# Swapping side chains on a nanobody against a DUF3572 protein

The starting design was a nanobody set against a mostly helical patch of a DUF3572 domain-containing protein from Aurantimonadaceae. Nothing here was measured: every structure and every effect on binding is a prediction.

Target sequence: MAPEAAESLSIEGLSFLAQNEEEFLRFLALSGLTVGELRQAAQSKAFLAGVLDYILGNEKTLLAFAAHAGVSPDSVGAARSALAPVFGTSD

Starting nanobody: QVQLQESGGGLVQPGSSLRLSCAASGFTLDDYVMAWVRQAPGKGPEWVSSIIIVLGLTWYATSVKGRFSISRDNPSKTLYLQMNSLRPEDSAVYYCARIDIPDGEARITYRGQGTQVTVSS

This is the structural model for those sequences.
């Protein structure tokens, strides 16, 4: 999966989690971020990866998100892998 | 010292609008989840709306979605609840609340004394 497609799916994941206040606050609680840290963190790839990690960590949430986004559950896993630096920035 | 003080309640007819205000002191609104909660006589507290200012995220209970709007005024540390198309079922004491996420769980840590909203003909 292309990195840009993985980022787009992650942003859609954030929007999905943000539909329900209780779910979103649970995501924040498990992420370890404070609300005050969100402004800076929300623009990072680490944050986007954390969104997918939360979704992947619960099968019910994963299936609901996949249905919401119109993708397979396997695509969500592929998106998470595409966000992880495999070999860094070396040439 | 954290303080929250609600105002703007009153007695109104069905279909009317009210804007509730919550003056906050002792903390920075942007660093917290802020909420409105209401409590009708003989009932437990009912969540109404929440906001995370830094992300521009807002949430509403199904019973008020499309009628109520939560917002804040950036310079004055004031949270608002605009309530339109009020119904008798909206009658309650309305509280402004701060939600903290200590030890991995979200909970209300402060709320004000409340402002009464009564919707009656």
């Amino acid at each position: 999966m292309a990195p840009e497609a993985a980022e787009s799916l992650s942003i859609e994941g954030l929007s999905f989690l943000a539909q329900n206040e209780e779910e979103f606050l649970r995501f924040l609680a498990l992420s370890g971020l404070t609300v005050g840290e969100l402004r800076q963190a929300a623009q990072s790839k680490a944050f986007l990866a954390g969104v997918l990690d939360y979704i992947l960590g619960n099968e019910k949430t994963l299936l609901a998100f996949a249905a919401h986004a119109g993708v397979s559950p396997d695509s969500v896993g592929a998106a998470r892998s595409a966000l992880a630096p495999v070999f860094g920035t070396s040439d | 010292q954290v303080q929250l003080q609600e105002s703007g309640g009153g007695l109104v007819q069905p279909g009317s609008s009210l804007r509730l205000s919550c003056a906050a002191s002792g903390f920075t609104l942007d660093d917290y989840v802020m909420a409105w909660v209401r409590q009708a006589p003989g009932k437990g507290p009912e969540w109404v709306s929440s906001i995370i200012i830094v992300l521009g995220l807002t949430w509403y209970a199904t019973s008020v979605k499309g009628r109520f709007s939560i917002s804040r005024d950036n310079p004055s540390k004031t949270l608002y609840l605009q309530m339109n198309s009020l119904r008798p079922e909206d009658s309650a004491v309305y509280y402004c609340a701060r939600i903290d996420i200590p030890d991995g769980e979200a909970r209300i840590t402060y709320r004000g004394q409340g402002t009464q909203v009564t919707v009656s003909s």

Residues are numbered sequentially along each chain, not by an antibody scheme.

CDR2 supplied much of the interface. Its I52, V54, L55, L57 and W59 covered a surface that included target A18, F24, L38 and R39, while its S50 joined framework W47 at target E21. In CDR1, D31 met target G36 and V33 met target L25. In CDR3, I101 lay against target L28 and A29, and A106 against target L25.

Each mutant carried one swap in the template, meaning the best nanobody up to that point.

## 1. I52T

I52 in CDR2 rested against target F24. With threonine there, predicted affinity fell sharply, and the model could not place the nanobody reliably. A smaller, more polar side chain probably covered the phenyl ring poorly.

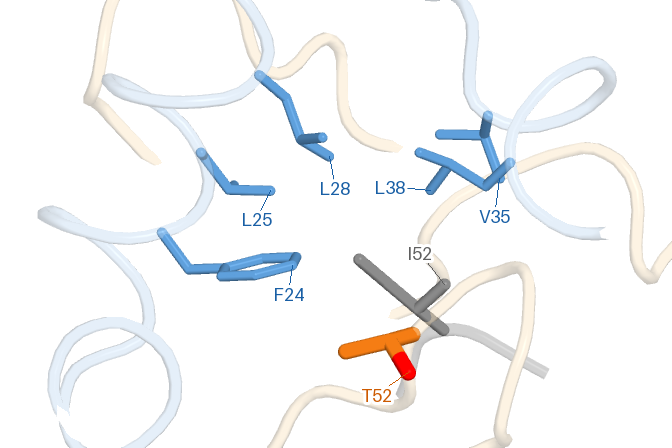
I52T laid onto the template's pose, with the old side chain gray, the new one orange, and target F24, L25, L28, V35 and L38 blue. Here and below, any dashes link polar atoms that lie close in one sampled model; the text counts only contacts that most of the models share.

## 2. S50G

S50 in CDR2 sat against target E21 and hydrogen-bonded to it. The glycine mutant came out far behind in the prediction, with no dependable binding geometry. Losing the hydroxyl likely deprived the carboxylate of a partner, and glycine may also have loosened the backbone.

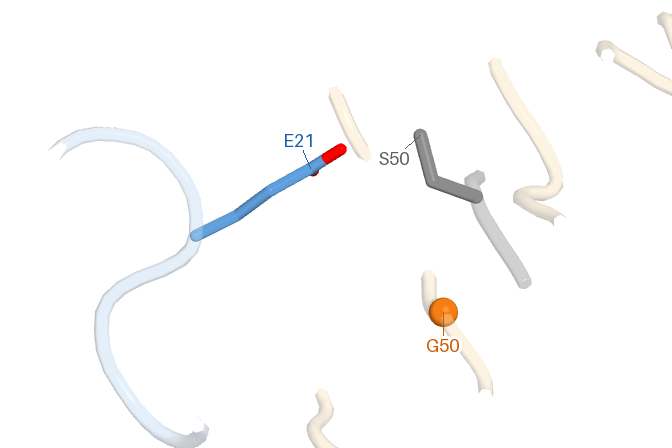
S50G beside target E21.

## 3. L55E

L55 in CDR2 touched target F24 and L38. Glutamate was predicted to diminish binding. The nanobody's placement became uncertain, plausibly because a charge is costly to bury against two hydrophobic residues.

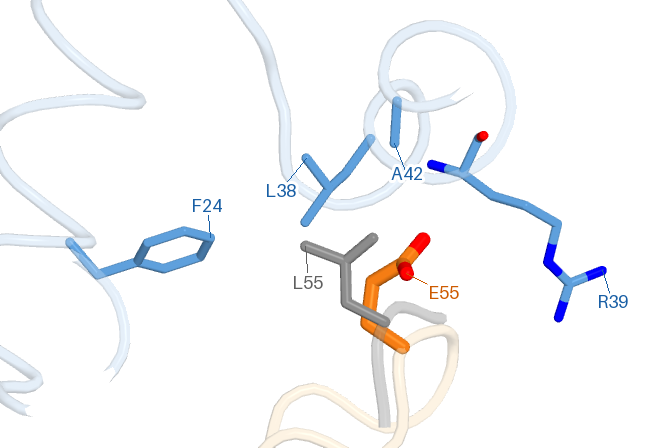
L55E with target F24, L38, R39 and A42.

## 4. I52Y

Tyrosine replaced the isoleucine that contacted target F24. By the model, this mutant was much less likely to bind, so the starting design remained the template. No trustworthy complex emerged. Aromatic rings can pair well, but this site may have lacked room for another.

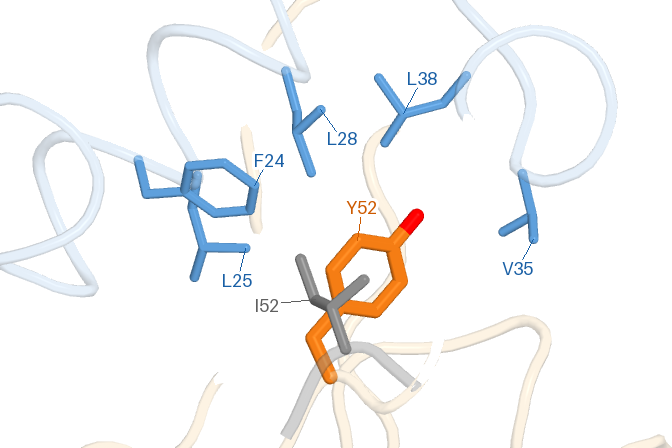
I52Y among target F24, L25, L28, V35 and L38.

## 5. L55M

The leucine lying against target F24 and L38 became methionine. Predicted affinity rose, and L55M entered the template. M55 kept the contact with target L38 but not F24, so contacts alone do not explain the gain. Unlike glutamate, methionine is hydrophobic, and its flexible chain may have fitted more comfortably than branched leucine.

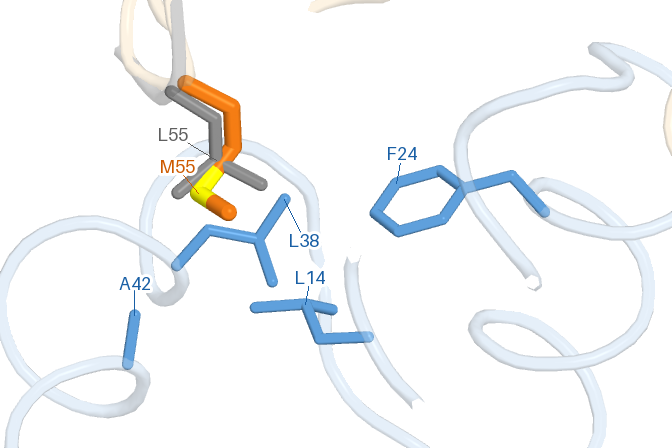
L55M with target L14, F24, L38 and A42.

## 6. Y32H

Y32 in CDR1 only grazed target V35. The histidine mutant was expected to be a weaker binder. H32 grazed the same residue, but binder I101 lost its contact with target L28. The smaller, more polar ring may have given the neighboring loops less support.

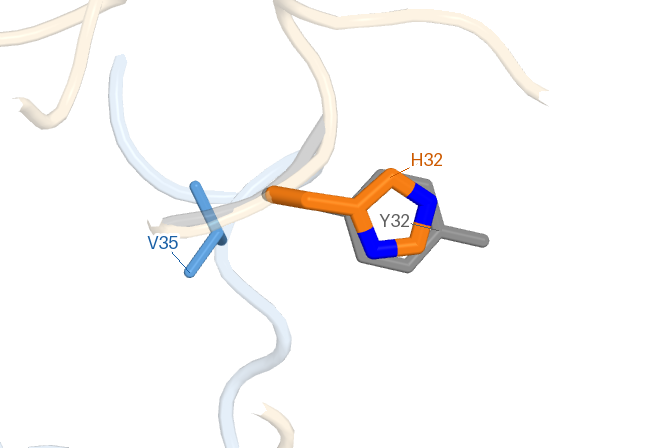
Y32H near target V35.

## 7. I99K

I99 in CDR3 made only glancing contact with target E21 and L25. Lysine came out ahead in the prediction and was carried forward alongside L55M.

K99 formed a salt bridge with target E21. Elsewhere, binder D31 gained a backbone-to-backbone hydrogen bond with target G36, and binder I52 reached target V35. The likeliest reason for the gain was that an underused hydrophobic position now offered a complementary charge.

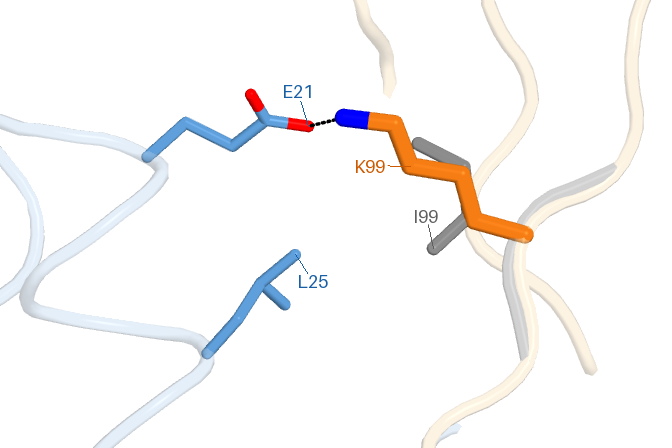
I99K with target E21 and L25.

## 8. W59M

W59 in CDR2 hydrogen-bonded to the backbone of target A18 and lay across N20, E21 and F24. Methionine was predicted to diminish binding greatly.

Of those partners, M59 kept only E21. Binder D31 also lost target G36, and new contacts, including a hydrogen bond from binder W47 to target E21, did not compensate. The site probably needed tryptophan's broad ring and its NH donor, both of which methionine lacks.

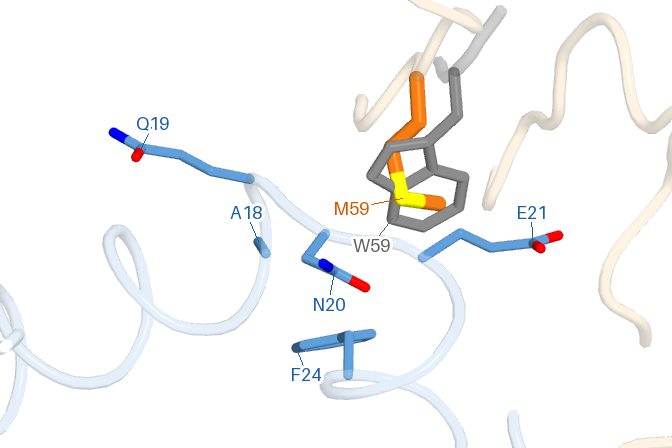
W59M with target A18, Q19, N20, E21 and F24.

## 9. D30A

D30 in CDR1 lightly brushed target V35 and R39. Predicted affinity held about level with alanine, and the swap was not kept. A30 brushed only V35, suggesting that any attraction between the aspartate and target R39 had counted for little.

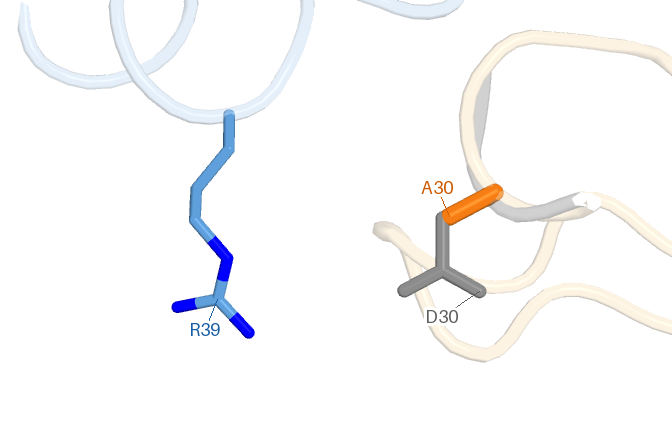
D30A near target R39.

## 10. Y32F

This swap removed the hydroxyl from the tyrosine that skimmed target V35. The mutant came out roughly even in the prediction, and the template kept tyrosine. F32 made the same faint contact, so the hydroxyl appeared dispensable.

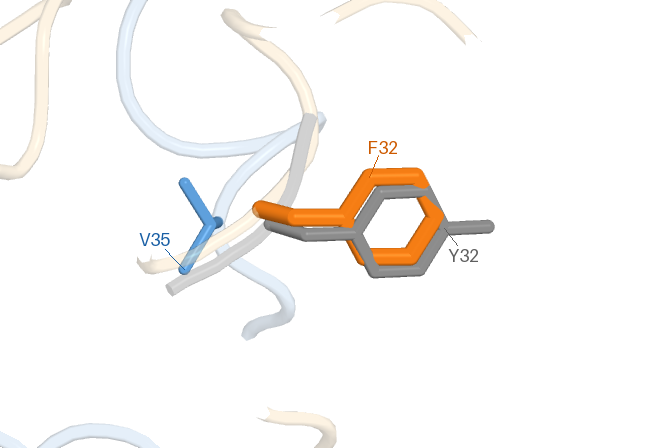
Y32F near target V35.

## 11. S50R

Arginine replaced the serine hydrogen-bonded to target E21. Predicted affinity fell steeply, and the model found no convincing way to seat the nanobody. Although its charge complemented E21, arginine was probably too large for a site already shared with binder W47, W59 and K99.

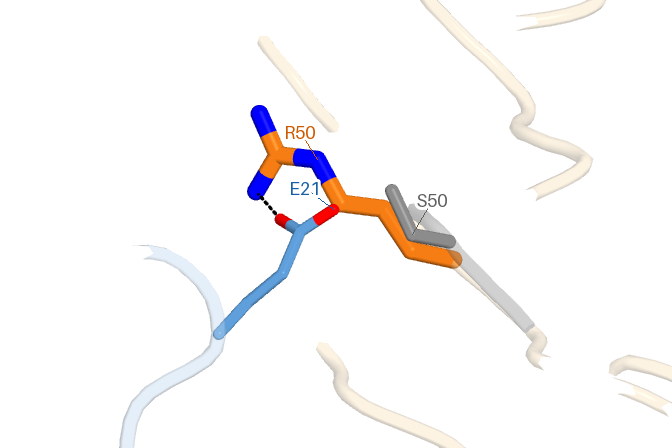
S50R beside target E21.

## 12. D31P

D31 in CDR1 nestled against target G36, their backbones joined by a hydrogen bond. With proline, the nanobody was expected to be a far weaker binder.

P31 scarcely reached target V35 and G36, and the bond was gone. Binder I52 lost target V35 and binder I101 lost target L28, although contacts formed with target R39. Proline has no backbone NH and restricts the chain, either of which could have spoiled this close approach.

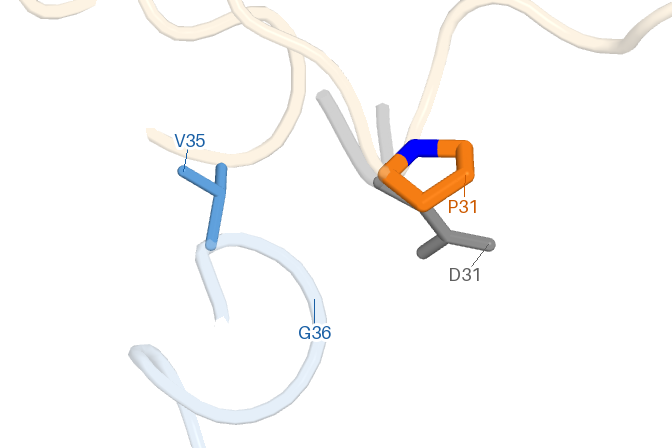
D31P with target V35 and G36.

## 13. V54I

In the template, V54 of CDR2 leaned on target R39. Isoleucine left predicted affinity essentially unchanged, so valine stayed. I54 touched target V35 and G36 as well as R39, showing that extra contacts need not improve a prediction.

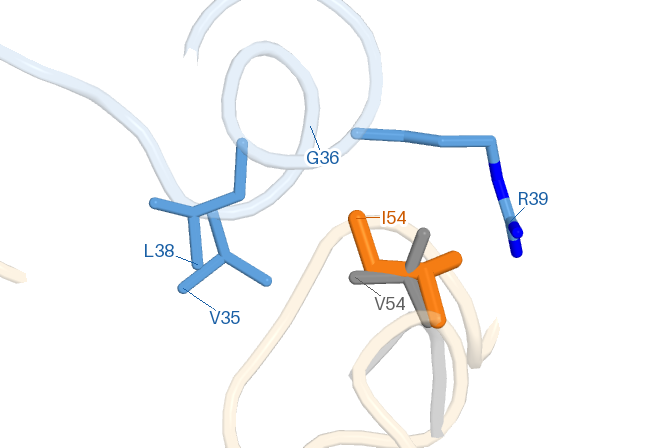
V54I with target V35, G36, L38 and R39.

## 14. Y32I

The tyrosine at the fringe of target V35 became isoleucine. The model rated this mutant less likely to bind. I32 kept the same marginal contact, which leaves the drop unexplained. With phenylalanine tolerated and histidine disfavored, a six-membered aromatic ring may have helped shape the nanobody's own loops.

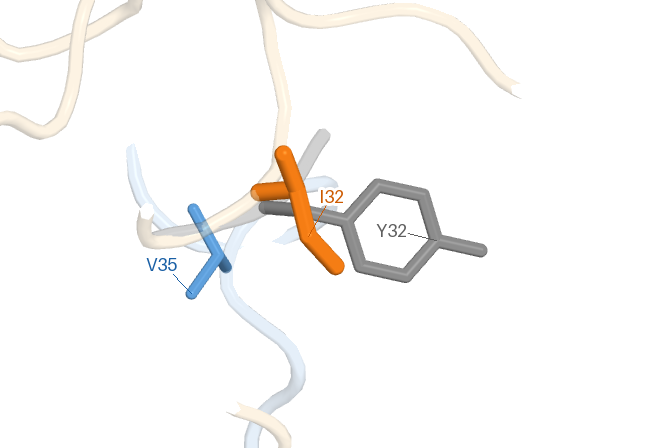
Y32I near target V35.

## 15. I52L

I52, now touching target F24 and V35, was swapped for its isomer leucine. The mutant came out behind in the prediction, though by less than the threonine and tyrosine mutants had.

L52 kept both contacts, and binder V54 and M55 gained target L38 and F24, respectively. However, binder D31 lost its hydrogen bond and packing with target G36. The different branching may have shifted how the nanobody sat.

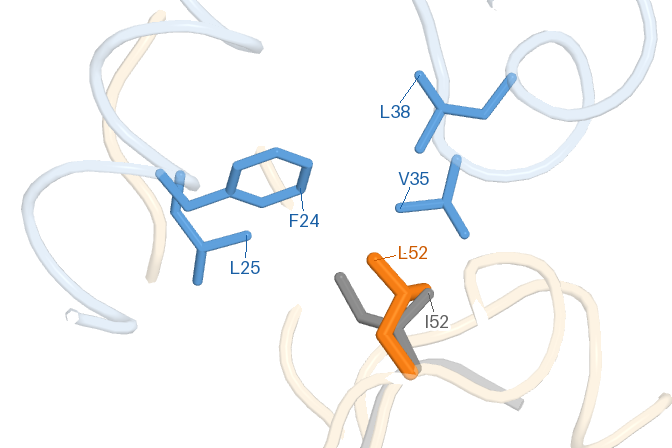
I52L with target F24, L25, V35 and L38.

## 16. A106F

A106 in CDR3 contacted only target L25. Phenylalanine was predicted to boost binding, and this mutant became the template.

F106 spread across target L25, L28, A29 and V35. Binder D31 lost its hydrogen bond to target G36, while binder I52 and I101 gave up target V35 and L28, respectively. Covering the hydrophobic patch with one large ring apparently outweighed those losses.

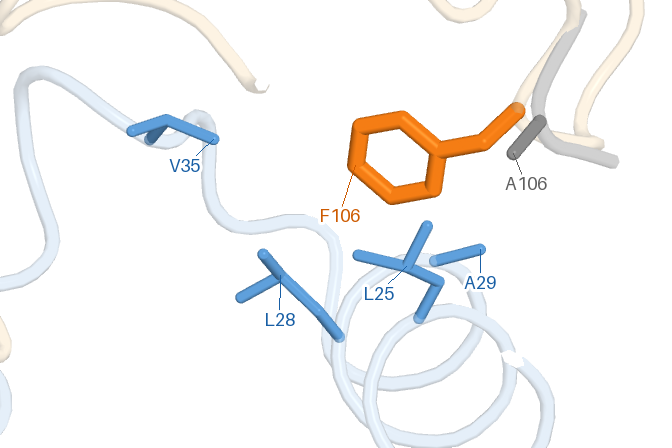
A106F with target L25, L28, A29 and V35.

## The resulting design

The best design overall was L55M/I99K/A106F. It came out far ahead of the start in the prediction, with a confidently modelled interface.

Final nanobody: QVQLQESGGGLVQPGSSLRLSCAASGFTLDDYVMAWVRQAPGKGPEWVSSIIIVMGLTWYATSVKGRFSISRDNPSKTLYLQMNSLRPEDSAVYYCARKDIPDGEFRITYRGQGTQVTVSS

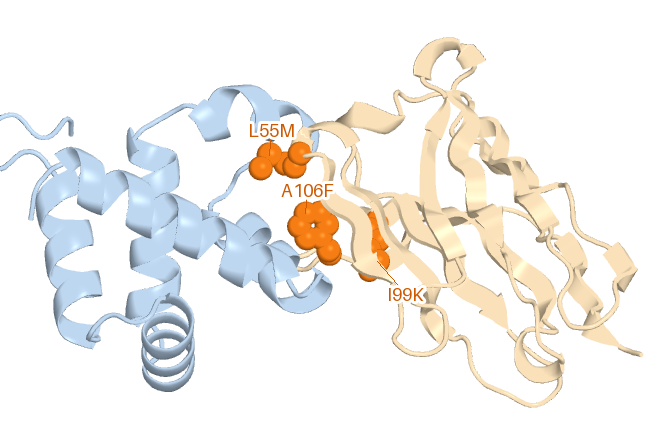
The whole final complex, with the target pale blue, the nanobody pale orange, and the side chains of M55, K99 and F106 as orange spheres.

## What this target wants from a binder

The predictions favored polar partners around target E21: a small hydrogen-bonding serine at binder position 50 and a lysine at 99. Beside them, they favored tryptophan at 59, spanning the target from the backbone of A18 to F24.

The target's hydrophobic surface called for well-fitted nonpolar side chains. The model preferred isoleucine at 52 against target F24, methionine at 55 against target L38 and A42, and phenylalanine at 106 over target L25, L28, A29 and V35. It also preferred tyrosine or phenylalanine at binder position 32, despite minimal contact, while positions 30 and 54 tolerated the swaps tried.

By these predictions, a binder should avoid proline at 31, glycine or arginine at 50, a negative charge at 55, loss of the ring at 59, and changes in size or branching at 52.